Interviewer: A tyrosine lies at the heart of this site on a four helix bundle protein from Eubacteriaceae.

The target is: MGSSFEYLKVWQKSSDFIIEIYDILLQYPDYERYAMVSQIRRATNSVCANIAEGTGRRTKKDFINFLYVARGSLEEVRSFLLISERLGYINKEELNKLKVSSETISKMLNGLIKSLYNEIV

The starting minibinder, 64 residues long, is: MSLEKLMKKIEKLFKKAKDDQISEIVWILMKKWKKNLSPGEYKKRAKAVVELMQSVLFKRRKKK

In silico complex, binder last:
């Protein structure tokens, strides 16, 4: 039996999103390897990592704080994807598919945050 | 080589690497596998190695 975060749908979707992102990054030009590609990998990993770390916290307030950090990292990824399309590294169809994936995660994060706020007395 | 044995070998590589190096190793491995494997086998390995990476990074964050 894995850790509790492995049963969270938002963690599972975020883990799947890492695969989607790493896959699309394979088509980026070599001169971005240690620039944009590296930055996108870090931001994407941070989404999943902050969700997981939040589940290990004792208070719901701490959990919410980590979920906010995850949400911020997700916005950073979205910004890079928009820039990537403008630079021609990905096309509009690829951008839109990844936007849909990120929107699913964003909605799940917001729902979880709302649920946790409702449990704070 | 079985998927389990492959992941154990990769985990040994991760032990010697910094967090950003682990991320790069995963990306390099996925590049190789996408070029050389069927789509089904690629997806299996990609899922496994990403989960391994997240497990290792998570354990490192808890140590701090």

How do they meet?

Designer: The structures are predictions, and every effect on binding comes from a computed interface score rather than an experiment. That tyrosine, target Y22, is surrounded by binder S23, V26, W27 and M30 from helix 2 and M53 from helix 3. Helix 3 continues across target I18, I19 and C48 toward F5 and A52. Salt bridges reach target R33, D23 and E53.

Interviewer: What happens with the binder mutations I25A and I28L?

Designer: The modelled interface improves, and this mutant becomes the baseline, the design against which the next is judged. In helix 2, L28 rests against target R33, which isoleucine only grazes. Position 25 has no steady target contact either way. Leucine's shape may suit the arginine's long side chain, though either mutation could be responsible.

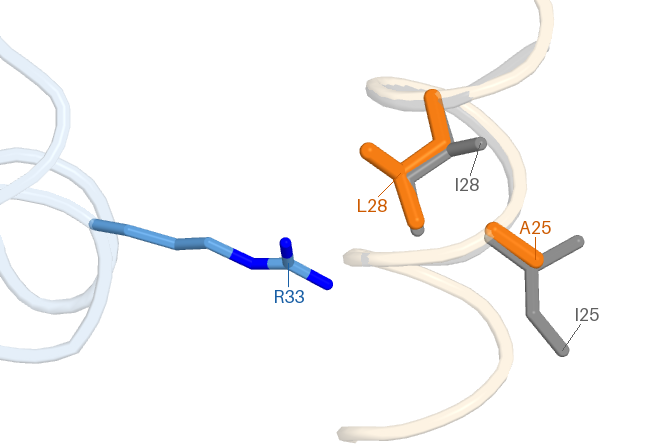
Binder I28L and I25A beside target R33, with old side chains gray, new ones orange and target residues blue. Here and below, any dashes link polar atoms that lie close in one sampled model; some don't hold up in repeat predictions, and the text doesn't count them.

Interviewer: And S23D with L28I?

Designer: That mutant is inferior by the score, so the baseline stays. Binder S23 hydrogen-bonds to target Y22 and R41. Aspartate bonds to target Y22 and N45 and forms a salt bridge with R41, while isoleucine at 28 largely lets go of target R33. The salt bridge may not repay the cost of stripping water from a charge.

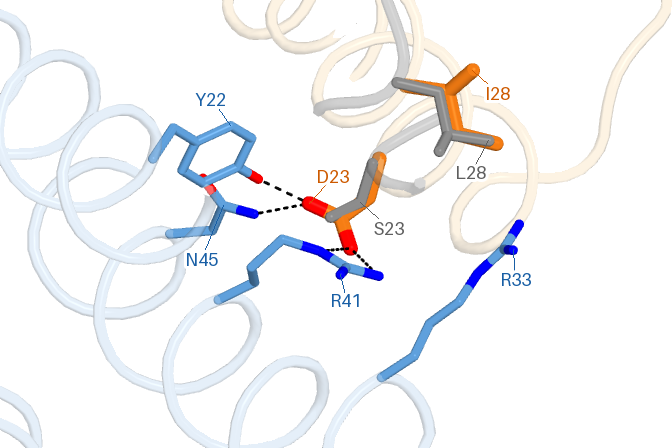
Binder S23D and L28I with target Y22, R33, R41 and N45.

Interviewer: What about M30L and Y42N?

Designer: The modelled interface deteriorates. Binder L30 still meets target Y22, but N42 in helix 3 lacks tyrosine's hydrogen bond to target D23, probably because it is too short. Binder K47 and R61 also lose their packing against target I19 and E53, respectively.

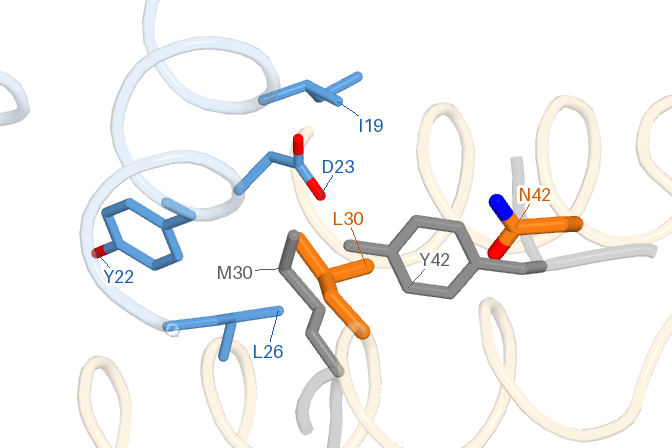
Binder M30L and Y42N with target I19, Y22, D23 and L26.

Interviewer: How do two phenylalanines fare, L28F and M53F?

Designer: The score is about level, and neither is kept. Binder F28 and W27 lose touch with target R33, and F53 keeps target N45 but leaves Y22. Meanwhile, binder M30 reaches target I19 and binder Q54 reaches target W11, so gains may offset losses.

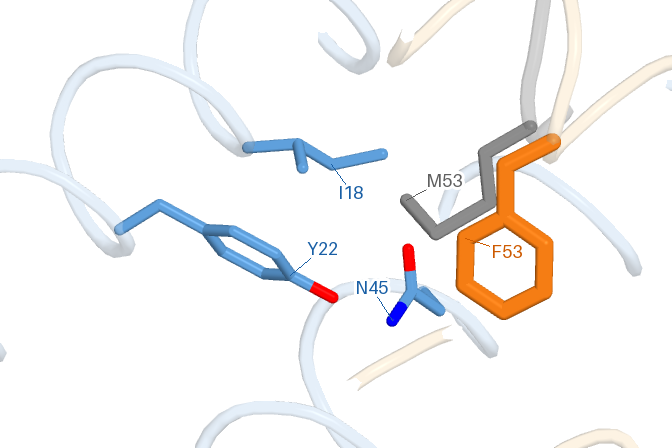
Binder M53F with target I18, Y22 and N45.

Interviewer: What do S23W and Q54I do?

Designer: The modelled interface deteriorates sharply. Tryptophan leans on target R41 without serine's hydrogen bonds. Isoleucine adds target W11 but gives up the bond to N45. Binder W27 also loses its bond to the backbone of target Y22, and binder L28 leaves target R33, suggesting that bulk at 23 disturbs helix 2.

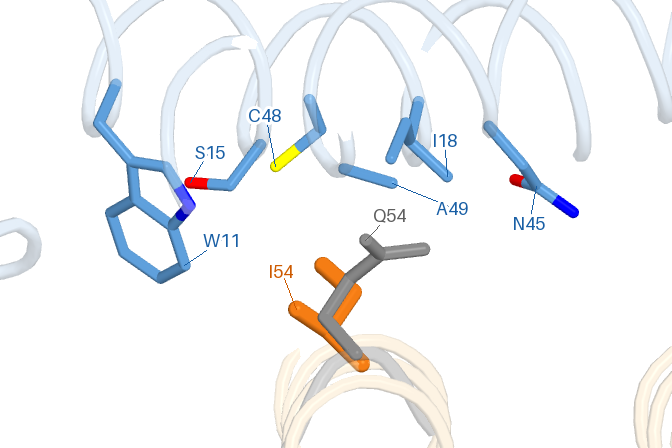
Binder Q54I with target W11, I18, N45 and C48.

Interviewer: And M7I with L57I?

Designer: This mutant is superior by the score, and both mutations join the baseline. Position 7, in helix 1, has no steady target contact before or after. Position 57 goes from none to brushing target A49. Those contacts do not explain the gain.

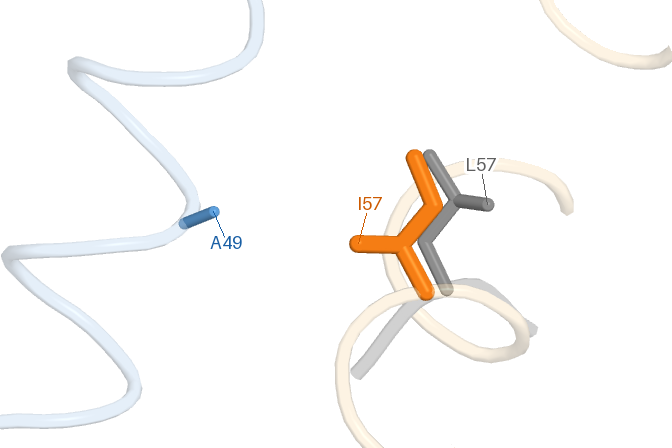
Binder L57I beside target A49.

Interviewer: What follows from Q54R and F58W?

Designer: The result is inferior by the score. Arginine trades the hydrogen bond to target N45 for bonds to target S14, S15 and the W11 backbone. Tryptophan keeps target A52 but loses G2 and F5. Extra hydrogen bonds need not help, perhaps because they compete with water or come here alongside poorer packing.

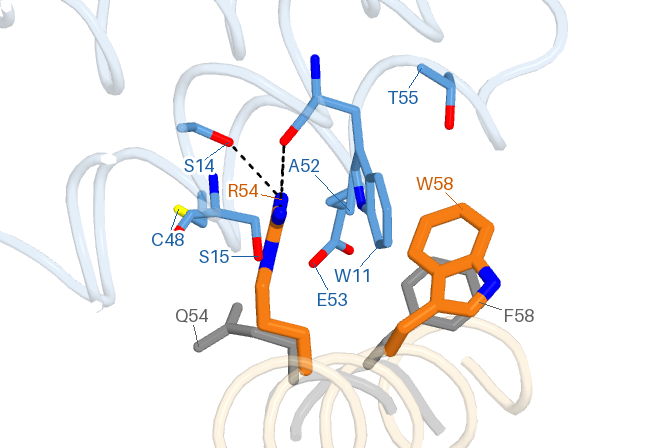
Binder Q54R and F58W with target W11, S14, S15, C48 and A52.

Interviewer: How about E24A and K34R?

Designer: Together they make the modelled interface deteriorate. Alanine gives up glutamate's salt bridge to target R33 and hydrogen bond to target Y34. Arginine preserves lysine's contacts with target D23 and L26 and adds a bond to the D23 backbone, so the missing glutamate is the likelier cause.

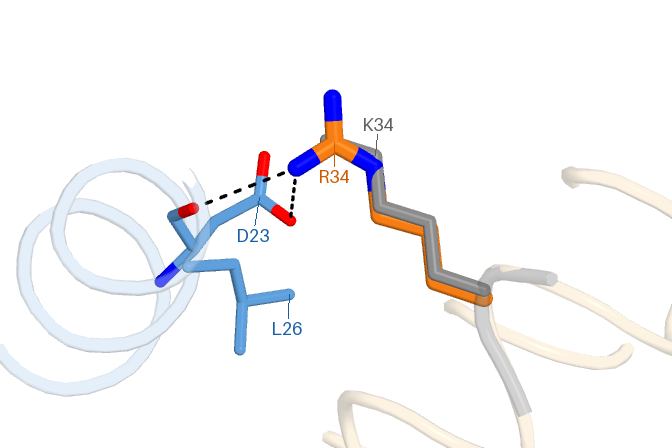
Binder K34R with target D23 and L26.

Interviewer: And V26M with A46E?

Designer: It is far inferior by the score. The mutant cannot be placed reliably on the target, so its contacts are unknown. In the baseline, binder V26 lies against target Y22 and binder A46 skims target I19. Crowding, or a charge beside that nonpolar isoleucine, could be the trouble.

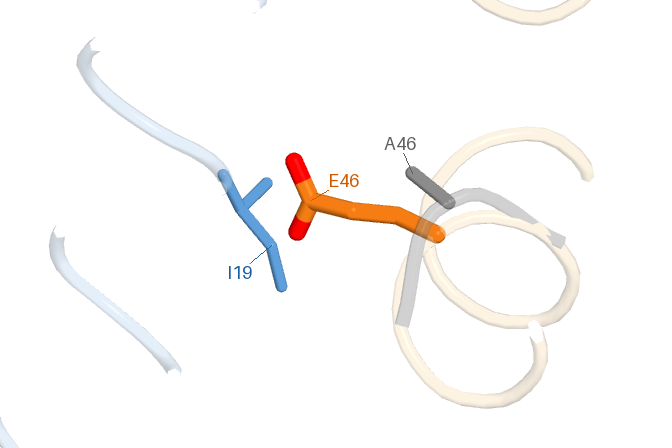
Binder A46E near target I19, with the mutant laid onto the baseline's pose.

Interviewer: What do A46L and K47L give?

Designer: A large deterioration in the modelled interface. Both leucines contact target I19, as the old lysine does, but binder V50 loses it. Binder Y42 also loses its bond to target D23, and binder K34 leaves target L26. The added bulk at 46 may push neighbours out of position.

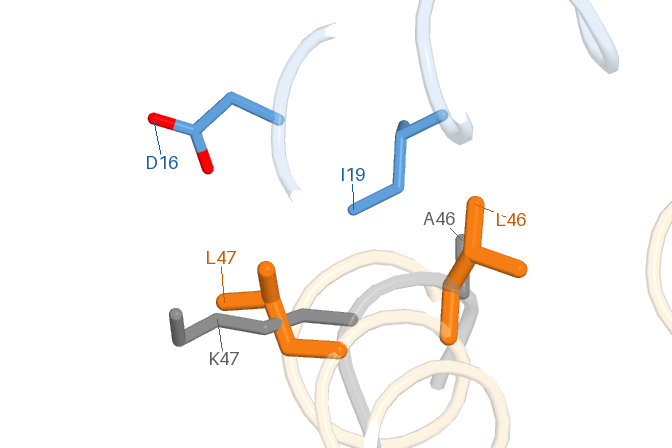
Binder K47L and A46L with target D16 and I19.

Interviewer: What about S23L with R61N?

Designer: By the score, it is much inferior. Binder L23 touches target N45 and bonds to Y22 through its own backbone, but the bond to target R41 is gone. Binder N61 hardly reaches target E53, giving up arginine's salt bridge there and its hydrogen bond to target N50. Either polar loss could matter.

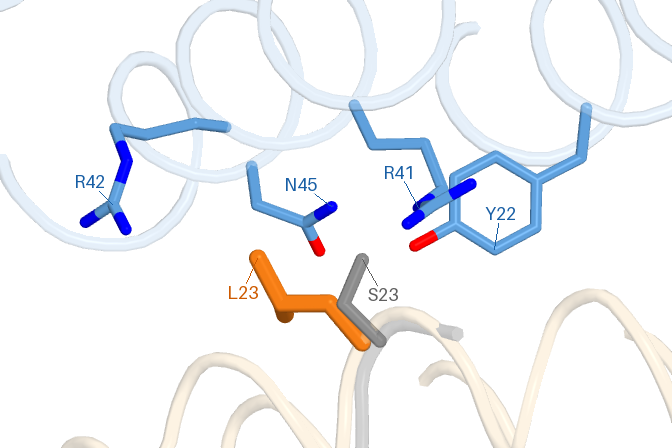
Binder S23L with target Y22, R41, R42 and N45.

Interviewer: And S23T with V50A?

Designer: The modelled interface deteriorates greatly. Threonine retains a hydroxyl, yet only grazes target Y22, R41 and N45, without serine's hydrogen bonds. Its extra methyl may spoil the geometry. Alanine at 50 keeps target I19 but loses I18, possibly leaving a hollow in the nonpolar patch.

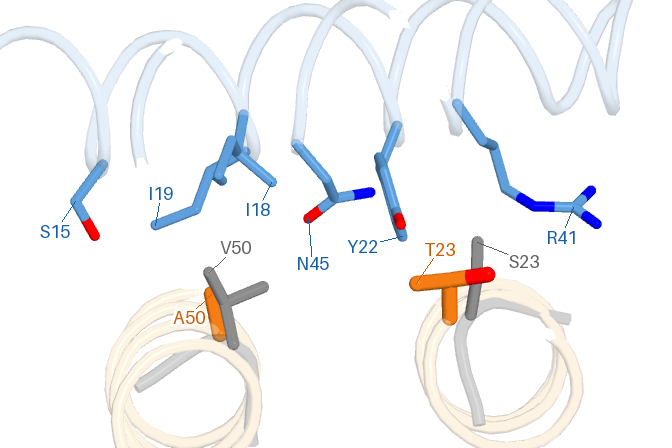
Binder S23T and V50A with target I18, I19, Y22, R41 and N45.

Interviewer: How do A46M and M53A fare?

Designer: That pair is far inferior by the score. Methionine at 46 settles against target I19, while binder K47 loses that contact. Alanine at 53 reaches neither target Y22 nor N45. The mutant seems to add bulk where room is scarce and remove it where it is useful.

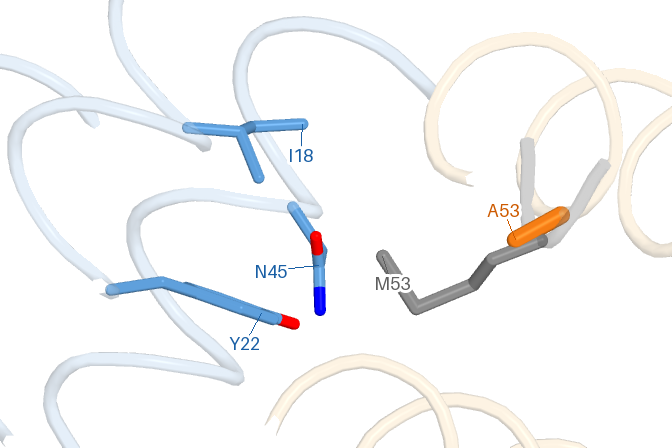
Binder M53A with target I18, Y22 and N45.

Interviewer: What about two arginines, E24R and I57R?

Designer: The modelled interface deteriorates. Binder R24 still bonds to target Y34, but the salt bridge to target R33 disappears, and binder K31 now sits near that like charge. Binder R57 brushes target N45 in place of A49, while binder Q54 loses its bond to N45. Charge repulsion plausibly contributes.

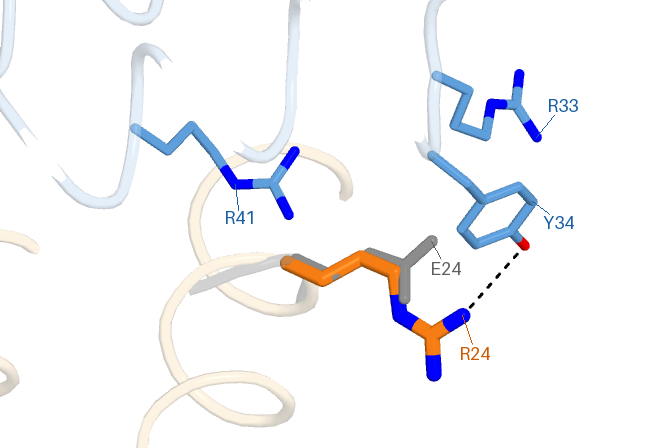
Binder E24R with target R33, Y34 and R41.

Interviewer: And V26I with A46V?

Designer: The score rates it far inferior. Binder I26 keeps target Y22, and V46 meets target I19 more fully than alanine does. However, binder K34, K47 and Q54 lose their respective links to target L26, I19 and N45. Even modest enlargement may disturb a close fit.

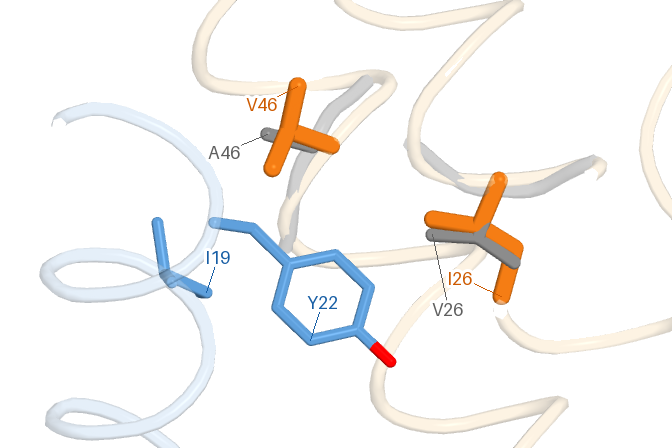
Binder V26I and A46V with target I19 and Y22.

Interviewer: What happens with Q54M and F58L?

Designer: The modelled interface improves, and both enter the baseline. Methionine keeps target I18 and C48, replaces the hydrogen bond to N45 with packing, and adds A49. Leucine keeps target F5 and A52, drops G2, and also reaches A49. Aliphatic side chains may fit well over these small alanines, although the two contributions cannot be separated.

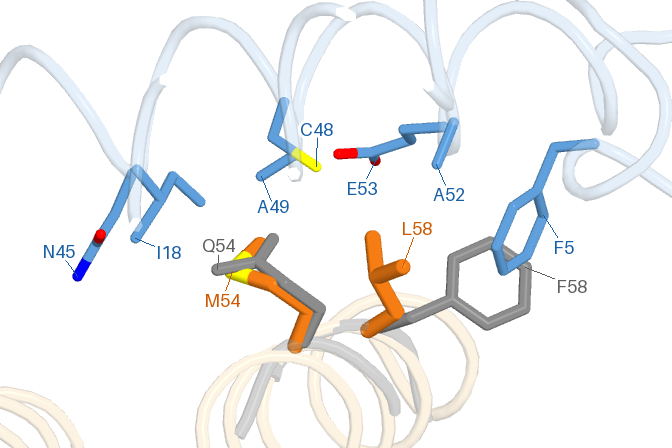
Binder Q54M and F58L with target F5, I18, N45, C48, A49 and A52.

Interviewer: How about E11S and A46K?

Designer: This mutant is inferior by the score. Position 11, in helix 1, makes no steady target contact in either form. Lysine at 46 lies along target I19 and forms a salt bridge with target D23, but binder W27 loses its bond to the backbone of target Y22. The charge pairing may only partly compensate for the bulk.

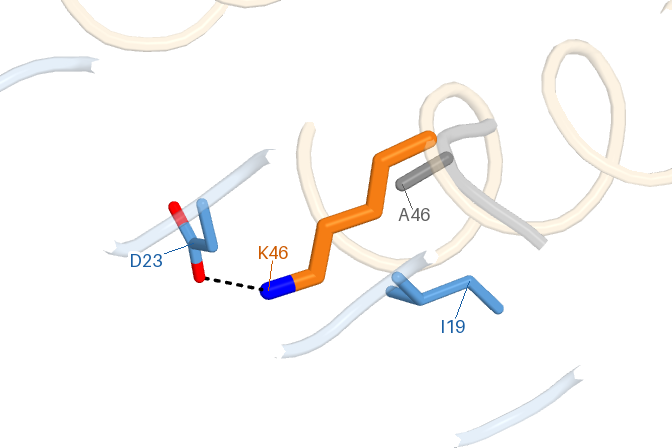
Binder A46K with target I19 and D23.

Interviewer: And V26T with L29Y?

Designer: The score is essentially unchanged, so the baseline stands. Threonine, close to valine in shape, maintains contact with target Y22. Position 29 has no steady target contact with either side chain. Binder E24 loses its hydrogen bond to target Y34, suggesting that this bond is dispensable.

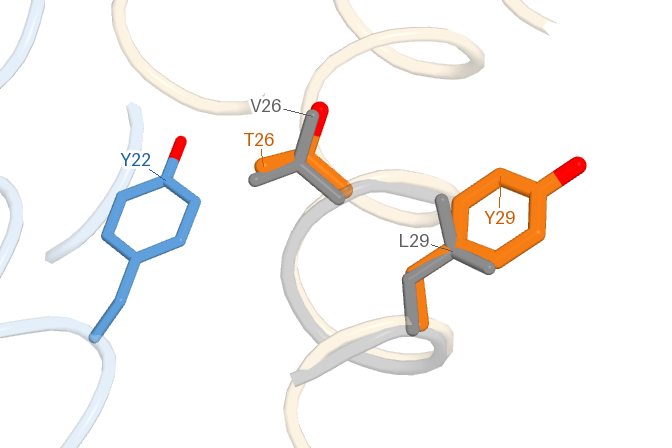
Binder V26T and L29Y with target Y22.

Interviewer: Which design comes out best overall?

Designer: The one carrying M7I, I25A, I28L, Q54M, L57I and F58L. It is far superior to the start by the score, and its interface is predicted with confidence.

Its sequence is: MSLEKLIKKIEKLFKKAKDDQISEAVWLLMKKWKKNLSPGEYKKRAKAVVELMMSVILKRRKKK

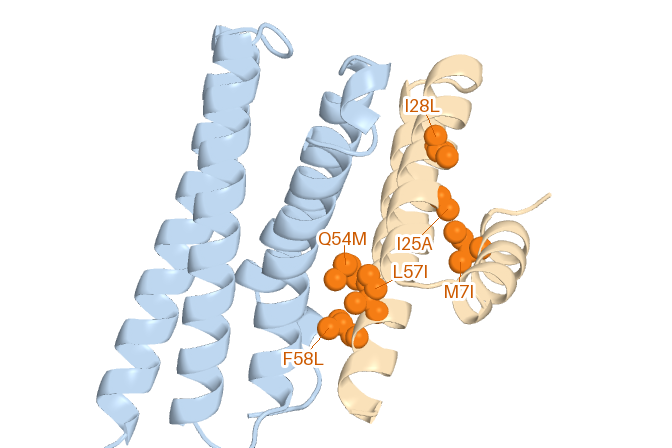
The final complex, with the target pale blue, the binder pale orange and side chains that differ from the start as orange spheres.

Interviewer: What does this target want from a binder?

Designer: The predictions favor a close, mostly nonpolar fit around target Y22. Binder W27, never mutated, spans target Y22, L25, L26, R33, V37 and R41. Around it, the binder does well with a valine-sized residue at 26, leucine at 28, and sizeable nonpolar side chains at 30 and 53. Along helix 3, binder V50 covers target I18 and I19, while binder M54 and L58 cover the patch around target A49.

The favored polar contacts join binder S23 to target Y22 and R41, an acidic residue at binder 24 to target R33, binder K34 and Y42 to target D23, and binder R61 to target E53.

The predictions argue against anything larger than serine at binder 23 or alanine at 46, against trimming 50 or 53 to alanine, and against removing the negative charge at 24. Because the mutations come in pairs, these preferences remain inferences. Mutants that gain a salt bridge or hydrogen bond can still be inferior by the score, so each new contact has to be weighed against what is lost with it.